# A minibinder interface with a RelE/ParE family toxin

## The starting design and its pose

The starting design was a 63-residue helical minibinder set against a bacterial RelE/ParE family toxin from a type II toxin-antitoxin system. All structures and binding outcomes here were predicted by computation, and none was measured.

Target sequence: MTFRVLFTKKAREMLRSISDRRIRAQIIQRVEKLAEEPEKQGKPLGSELAGYRSIRAVGQRYRIIYRVDRDEVQVLIIAVGIRRDRHRRDVYRLAQRLIQMGLLPPQNGGGQL

Starting binder sequence: EDYFEKKAKKMSLSELAEYIELTDAAKDDPAYSEEQREQARELYELFRRYYERKRRREERRRQ

Structure prediction before any mutation:
């Protein structure tokens, strides 16, 4: 089963902001591998990011935060960035800010209405 | 609403800029529900108002 890999607008912006073309290419190559068995890659995240997963790219410098939607057969990339302890630009802190605002794409196929 | 307004009052210019960027991207992103896009738009406008108020205040201090 091959999953479609999609990016949020913000995740695409984060990727484009990486000026080094080799790094961007390596991240894209790593992300493309998520089309196959995305739930067998990376690590599940806990706490406020429960339901999301992360993978490493470019050695251990970059993190890619994503969600797998089995019903839509999609992988949605929500953030791309460097793991930086105690920095507000840290990729996990960016994702946490989105959660606090209620601005992560819906888990499990749809928002409440 | 009241919660983010209270937070915005305490934020630095750089913090406000980060929230503006996040909400700007979300308000027009089809990966979000219509309700989430509307919430992002409301927050975007809130953070922009506080950013401009704080920027003007800091500009006056430098003069």
């Amino acid at each position: 089963m091959t999953f479609r890999v999609l990016f949020t607008k913000k995740a695409r912006e984060m990727l484009r902001s990486i000026s080094d073309r080799r790094i961007r290419a390596q991240i894209i190559q790593r992300v493309e591998k998520l089309a196959e068995e995305p739930e067998k890659q990376g690590k599940p995240l806990g706490s406020e990011l429960a339901g999301y997963r992360s993978i490493r790219a470019v050695g251990q410098r970059y993190r890619i935060i994503y969600r797998v939607d089995r019903d839509e057969v999609q992988v949605l990339i929500i953030a791309v960035g460097i793991r930086r302890d105690r920095h507000r630009r840290d990729v996990y802190r960016l994702a946490q800010r989105l959660i606090q605002m209620g601005l992560l794409p819906p888990q499990n196929g749809g928002g409440q209405l | 609403e009241d919660y983010f307004e209270k937070k915005a009052k305490k934020m630095s210019l750089s913090e406000l800029a980060e929230y503006i960027e996040l909400t700007d991207a979300a308000k027009d992103d089809p990966a979000y529900s219509e309700e989430q896009r509307e919430q992002a738009r409301e927050l975007y406008e809130l953070f922009r108002r506080y950013y401009e108020r704080k920027r003007r205040r800091e500009e006056r201090r430098r003069q």

Binder residues Phe4 (helix 1), Tyr19, Leu22 and Thr23 (helix 2), and Leu43 and Phe47 (helix 3) surrounded target Met101. Glutamates on helix 2 formed salt bridges with target Lys10, Arg88 and Arg97. The following loop and the start of helix 3 met the target loop around Leu103.

Each variant was made from, and compared with, the baseline, meaning the best design so far. All mutations were in the binder.

## Around target Met101 and Leu103

Arginine in place of Ala25, with alanine in place of Leu43, was predicted to be very harmful. Ala25 on helix 2 had rested against target Lys10, and Leu43 against target Met101. The variant had no reliable pose, so charge repulsion near the lysine and lost packing on the methionine are only plausible causes.

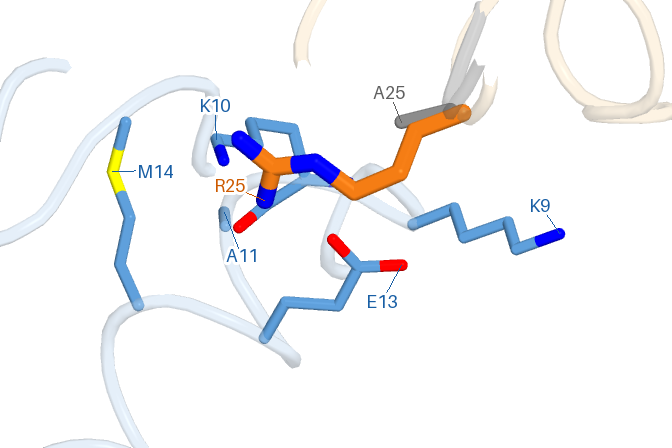
Arginine in place of Ala25 is overlaid on the baseline pose near target Lys9, Lys10 and Glu13, with the old side chain gray, the new one orange and target residues blue. In every panel, a dashed line is a polar contact in that particular model; the text follows the consensus of the predictions, so the two can differ.

Tyrosine in place of Phe4 and glutamate in place of Ser14 were together predicted to be harmful. Phe4 had packed against target Gln100 and Met101, while Ser14 on helix 2 had hydrogen-bonded to target Arg88. The new complex was too uncertain to show which change mattered.

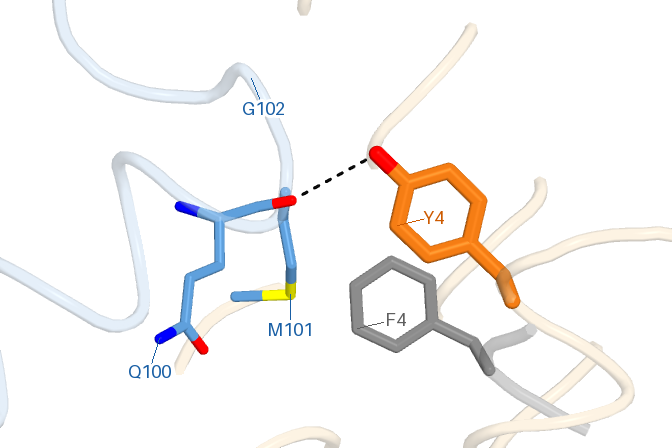
Tyrosine in place of Phe4 is shown with target Gln100, Met101 and Gly102.

A variant with asparagine in place of Phe4 and tyrosine in place of Ala31 was predicted to be strongly harmful. Ala31, in the loop, had only grazed target Thr8, Pro105 and Pro106. No dependable pose emerged, perhaps because asparagine could not cover target Met101 as a ring did, or because tyrosine crowded the loop.

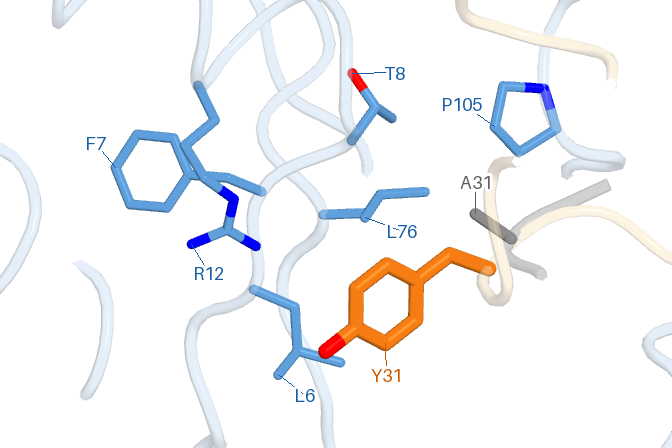
Tyrosine in place of Ala31 is shown near target Phe7, Thr8, Leu76 and Pro105.

Combining tyrosine in place of Thr23, phenylalanine in place of Tyr32 and tryptophan in place of Gln36 was predicted to be very harmful. Thr23 had touched target Met101. Tyr32 in the loop had hydrogen-bonded to the target backbone at Leu103, and Gln36 on helix 3 had done so at Gly102 and Leu104. The binder could no longer be placed reliably, possibly owing to added bulk or lost hydrogen bonds.

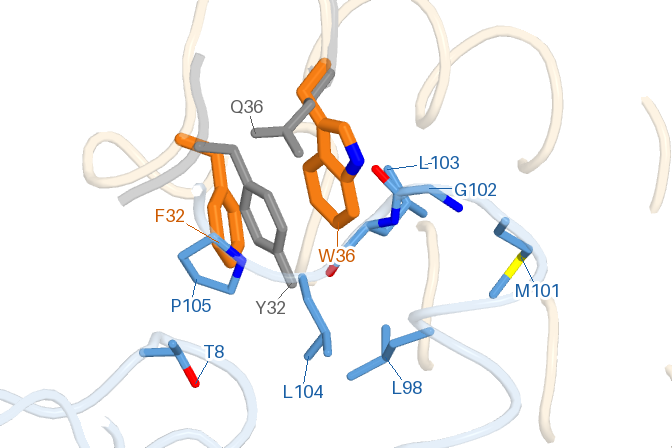
Phenylalanine in place of Tyr32 and tryptophan in place of Gln36 are overlaid on the baseline pose near target Met101 through Pro105.

With leucine in place of Phe4 and threonine in place of Tyr19, the predicted effect was severely harmful. Tyr19 had lain against target Arg97 and, like Phe4, against target Met101. Removing both rings may have exposed the methionine, though there was no trustworthy pose to confirm this.

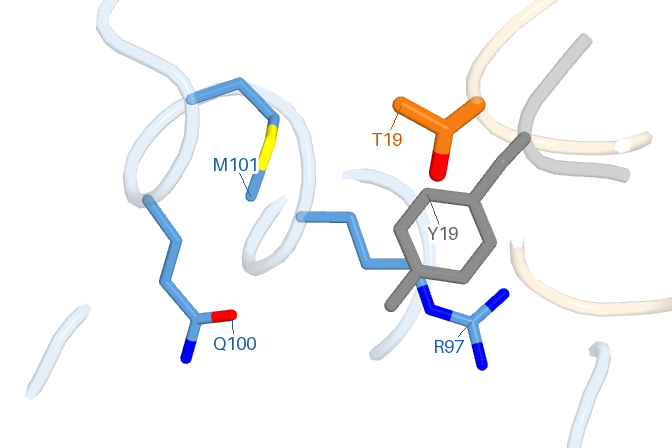
Threonine in place of Tyr19 is shown with target Arg97, Gln100 and Met101.

On helix 3, leucine in place of both Glu35 and Ala40 was predicted to be very harmful. Glu35 had scarcely reached target Leu113, whereas Ala40 had sat directly against target Leu103. The pose became uncertain, perhaps because position 40 lacked room for leucine.

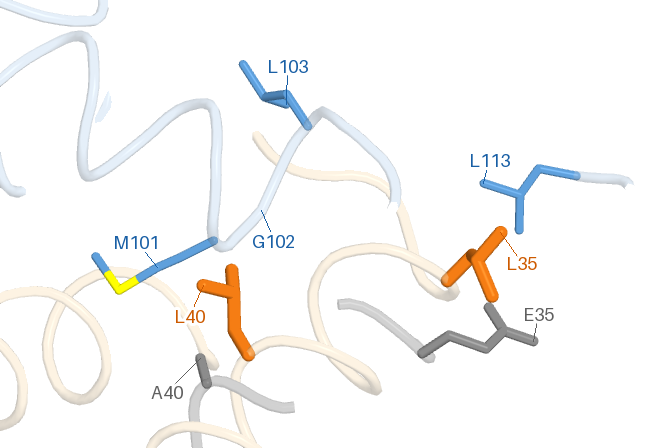
Leucines in place of Glu35 and Ala40 are shown with target Met101, Gly102, Leu103 and Leu113.

## Helix 2 and the target's arginine patch

Aspartate in place of Glu15, with methionine in place of Glu18, was predicted to be harmless but no real gain, and the baseline stayed. Asp15 turned a marginal contact with target Arg88 into a salt bridge. Met18 gave up salt bridges to target Arg88 and Arg97 but packed against both, as well as target Arg89 and Leu94. Binder Glu21 also paired with target Arg89, so gains and losses may have cancelled.

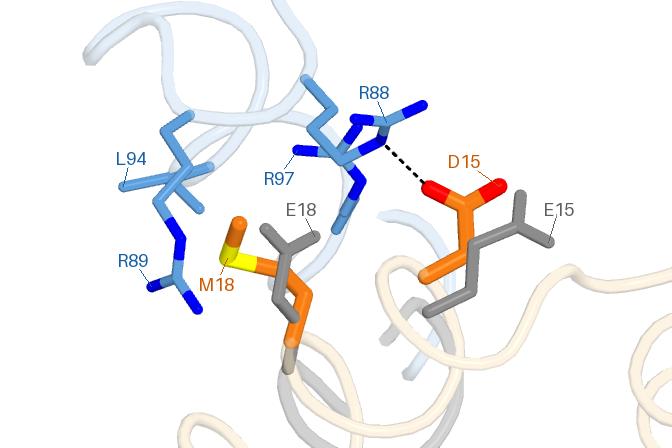
Methionine in place of Glu18 and aspartate in place of Glu15 are shown with target Arg88, Arg89, Leu94 and Arg97.

Aspartate in place of Ser14, with leucine in place of Glu18, was predicted to be helpful, and both entered the baseline. Asp14 rested against target Arg88 without serine's hydrogen bond. Leu18 lost glutamate's salt bridges and packed against target Arg88, Leu94 and Arg97. Binder Glu21 gained a salt bridge to target Arg89 and packing against target Lys10, while binder Leu22 lost contact with target Leu98. Leucine may suit a surface made of another leucine and the hydrocarbon stems of arginines, but its contribution was not isolated.

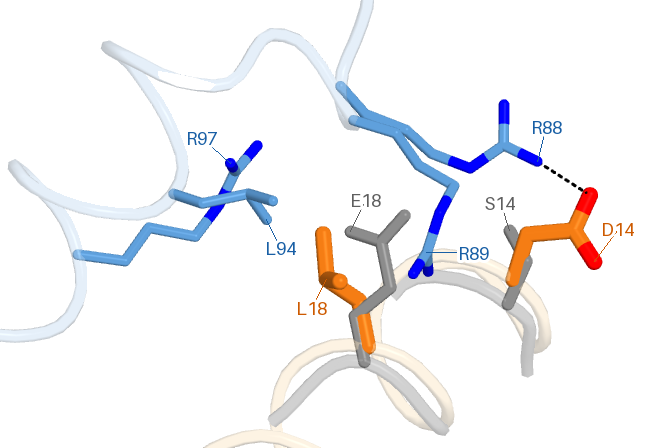
Leucine in place of Glu18 and aspartate in place of Ser14 are shown with target Arg88, Arg89, Leu94 and Arg97.

## The binder loop and its neighbors

Pairing phenylalanine in place of Tyr32 with arginine in place of Gln39 was predicted to be helpful, and both were carried forward. Phe32 stayed against target Leu103 and Leu104, although it lost the backbone hydrogen bond and the contact with target Pro105. Arg39 on helix 3 kept glutamine's hydrogen bond to the backbone of target Met101 and added packing against target Leu103. The result suggested that phenylalanine alone had not caused the earlier triple mutant's decline.

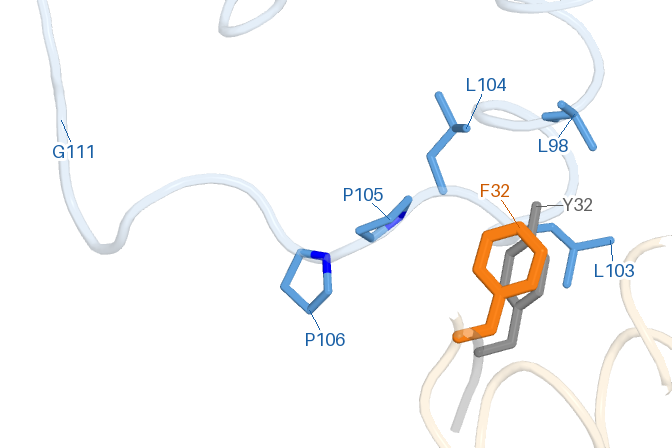
Phenylalanine in place of Tyr32 is shown near target Leu98, Leu103, Leu104 and Pro105.

Tyrosine in place of Phe4, proline in place of Ala31 and tryptophan in place of Phe32 were jointly predicted to be very harmful. Tyr4 kept target Met101 but lost target Gln100, and Pro31 lost alanine's faint contact with target Leu76. Yet Trp32 added target Thr8 and Pro105, and binder Leu22 and Ala26 gained target Leu98 and Leu103, respectively. These contacts did not explain so large a decline.

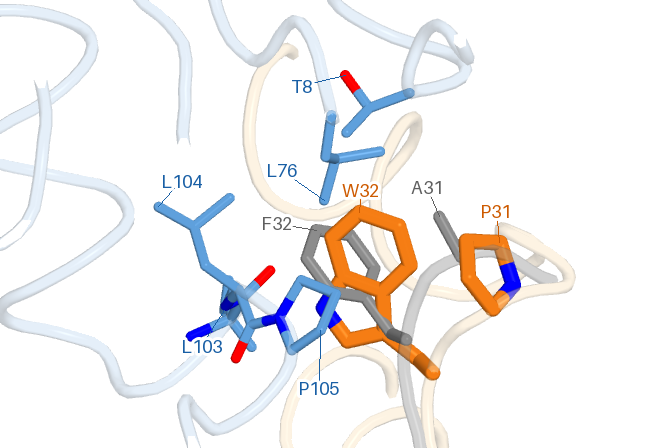
Tryptophan in place of Phe32 and proline in place of Ala31 are shown with target Thr8, Leu76 and Leu103 through Pro105.

For tyrosine in place of Ala17, asparagine in place of Ala31 and alanine in place of Gln36, the predicted effect was helpful, and this variant became the baseline. Tyr17 on helix 2 just brushed target Arg89, where alanine had made no steady contact. Asn31 hydrogen-bonded to the backbone of target Phe7 and packed against target Leu76, both strand residues. Gln36 had by then only skimmed the target, whereas Ala36 sat against target Leu103. Binder Phe32 gained target Thr8, and binder Glu21 lost its packing against target Lys10. An amide suits exposed strand backbone, but any of the three mutations could have contributed.

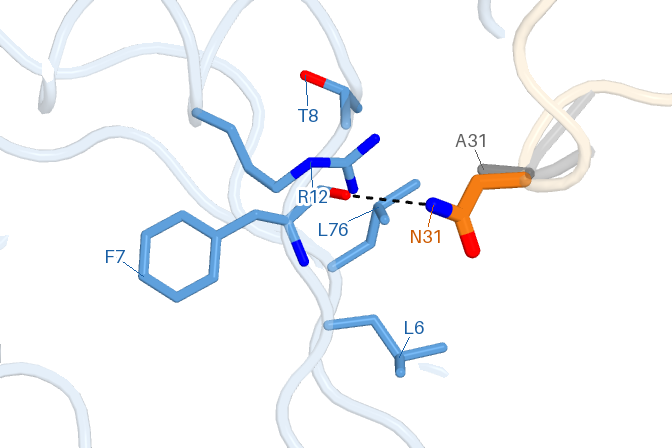
Asparagine in place of Ala31 is shown with target Leu6, Phe7, Thr8, Arg12 and Leu76.

## Helix 3 and the edge of helix 2

Tryptophan in place of Tyr17, with methionine in place of Arg39, was predicted to be strongly harmful. Tyr17 had been peripheral, whereas Arg39 had engaged target Met101 and Leu103. No reliable pose remained, possibly because a methionine side chain cannot donate arginine's hydrogen bond.

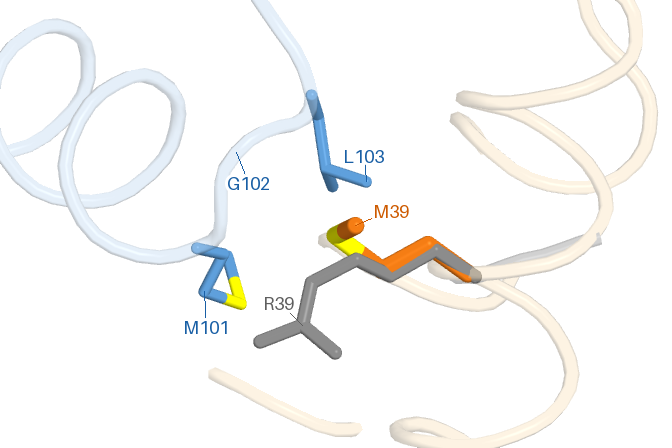
Methionine in place of Arg39 is overlaid on the baseline pose with target Met101, Gly102 and Leu103.

Valine in place of Glu15, alongside methionine in place of Arg39, was predicted to be very harmful too. The placement was again uncertain. Because Glu15 had no steady target contact, the shared loss of Arg39 was the likelier cause.

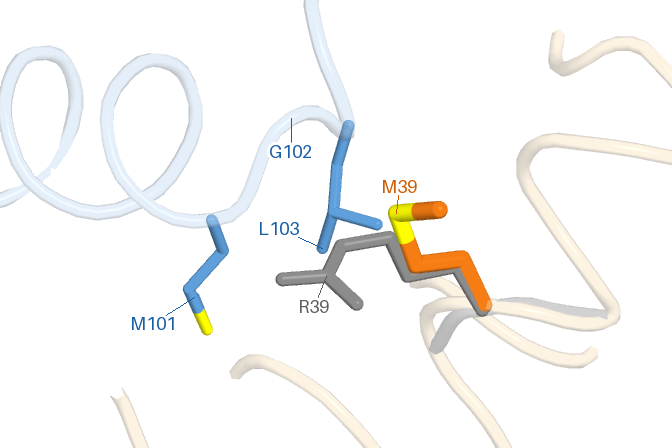
Methionine in place of Arg39, from the Val15 variant, is overlaid on the baseline pose beside target Met101 through Leu103.

Glutamate in place of Asp28, proline in place of Ala40 and arginine in place of Leu43 made a combination predicted to be severely harmful. Asp28 on helix 2 had only grazed target Lys9, but Ala40 and Leu43 had covered target Leu103 and Met101. Proline may have distorted helix 3, and arginine may have put charge into a nonpolar contact, though no dependable pose showed either.

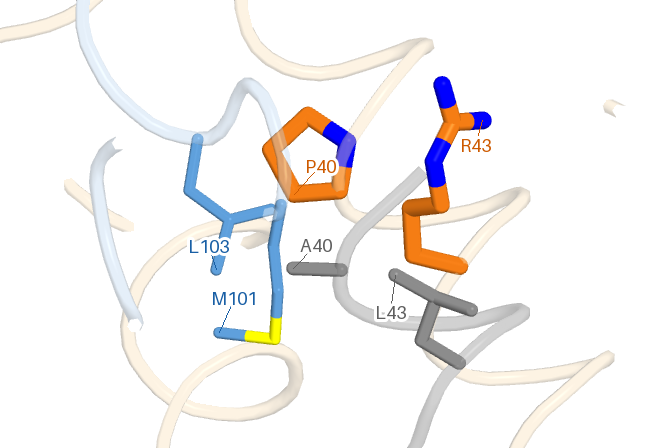
Arginine in place of Leu43 and proline in place of Ala40 are shown with target Met101 and Leu103.

With valine in place of Tyr17, serine in place of Ala40 and alanine in place of Leu43, the predicted effect was very harmful. The binder had no convincing placement. Tyr17 had hardly met target Arg89, so the likelier causes were a hydroxyl beside target Leu103 and a shortened side chain beside target Met101.

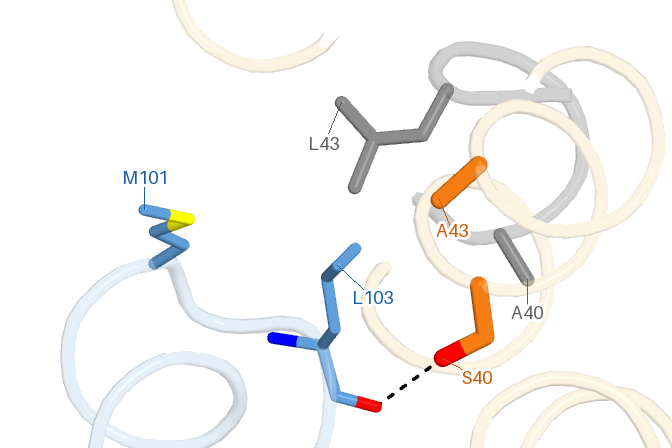
Serine in place of Ala40 and alanine in place of Leu43 are shown with target Met101 and Leu103.

Leucine in place of Glu15 and tyrosine in place of Arg39 were together predicted to be strongly harmful. Glu15 had made no lasting target contact, and the variant's pose was unresolved. A rigid ring may have been unable to copy arginine's reach to the backbone of target Met101.

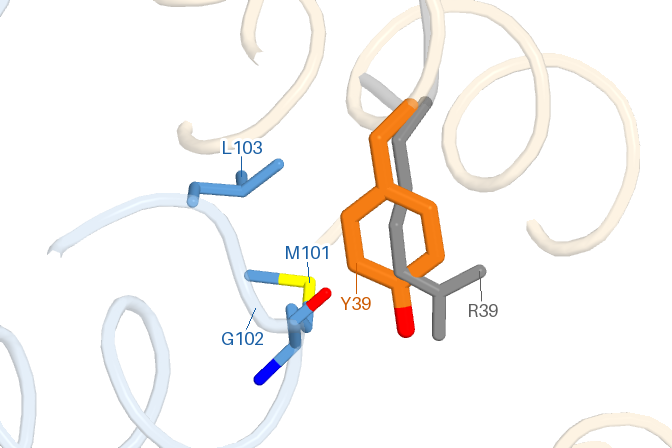
Tyrosine in place of Arg39 is overlaid on the baseline pose with target Met101, Gly102 and Leu103.

## The whole interface

The best design carried Asp14, Tyr17, Leu18, Asn31, Phe32, Ala36 and Arg39. It was predicted to be far better than the start, and its interface was modelled with confidence.

Final binder sequence: EDYFEKKAKKMSLDELYLYIELTDAAKDDPNFSEEARERARELYELFRRYYERKRRREERRRQ

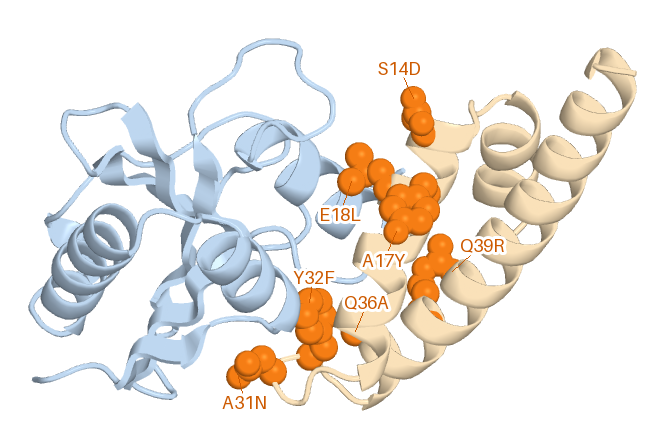
The final complex is shown with the target pale blue, the binder pale orange and the side chains that differ from the start as orange spheres.

The predictions favored a largely nonpolar enclosure for target Met101, built from binder Phe4, Tyr19, Leu22, Thr23, Leu43 and Phe47. Around target Leu103 they favored binder Phe32, small alanines at 36 and 40, and an arginine at 39 that both packed and hydrogen-bonded to backbone. At the target's arginine patch, the preferred binder had a hydrophobic Leu18, with an acidic Glu21 bridging to target Lys10 and Arg89. In the binder loop, polar Asp29 and Asn31 hydrogen-bonded to the target backbone at Lys9 and Phe7.

The predictions disfavored variants that replaced binder Phe4, Tyr19 or Arg39, shortened or charged Leu43, or put leucine, serine or proline at 40. The same held for those with bulky residues at 23, 25 or 31, or tryptophan at 32 or 36. Because mutations always came in groups, these preferences for single positions remain inferences.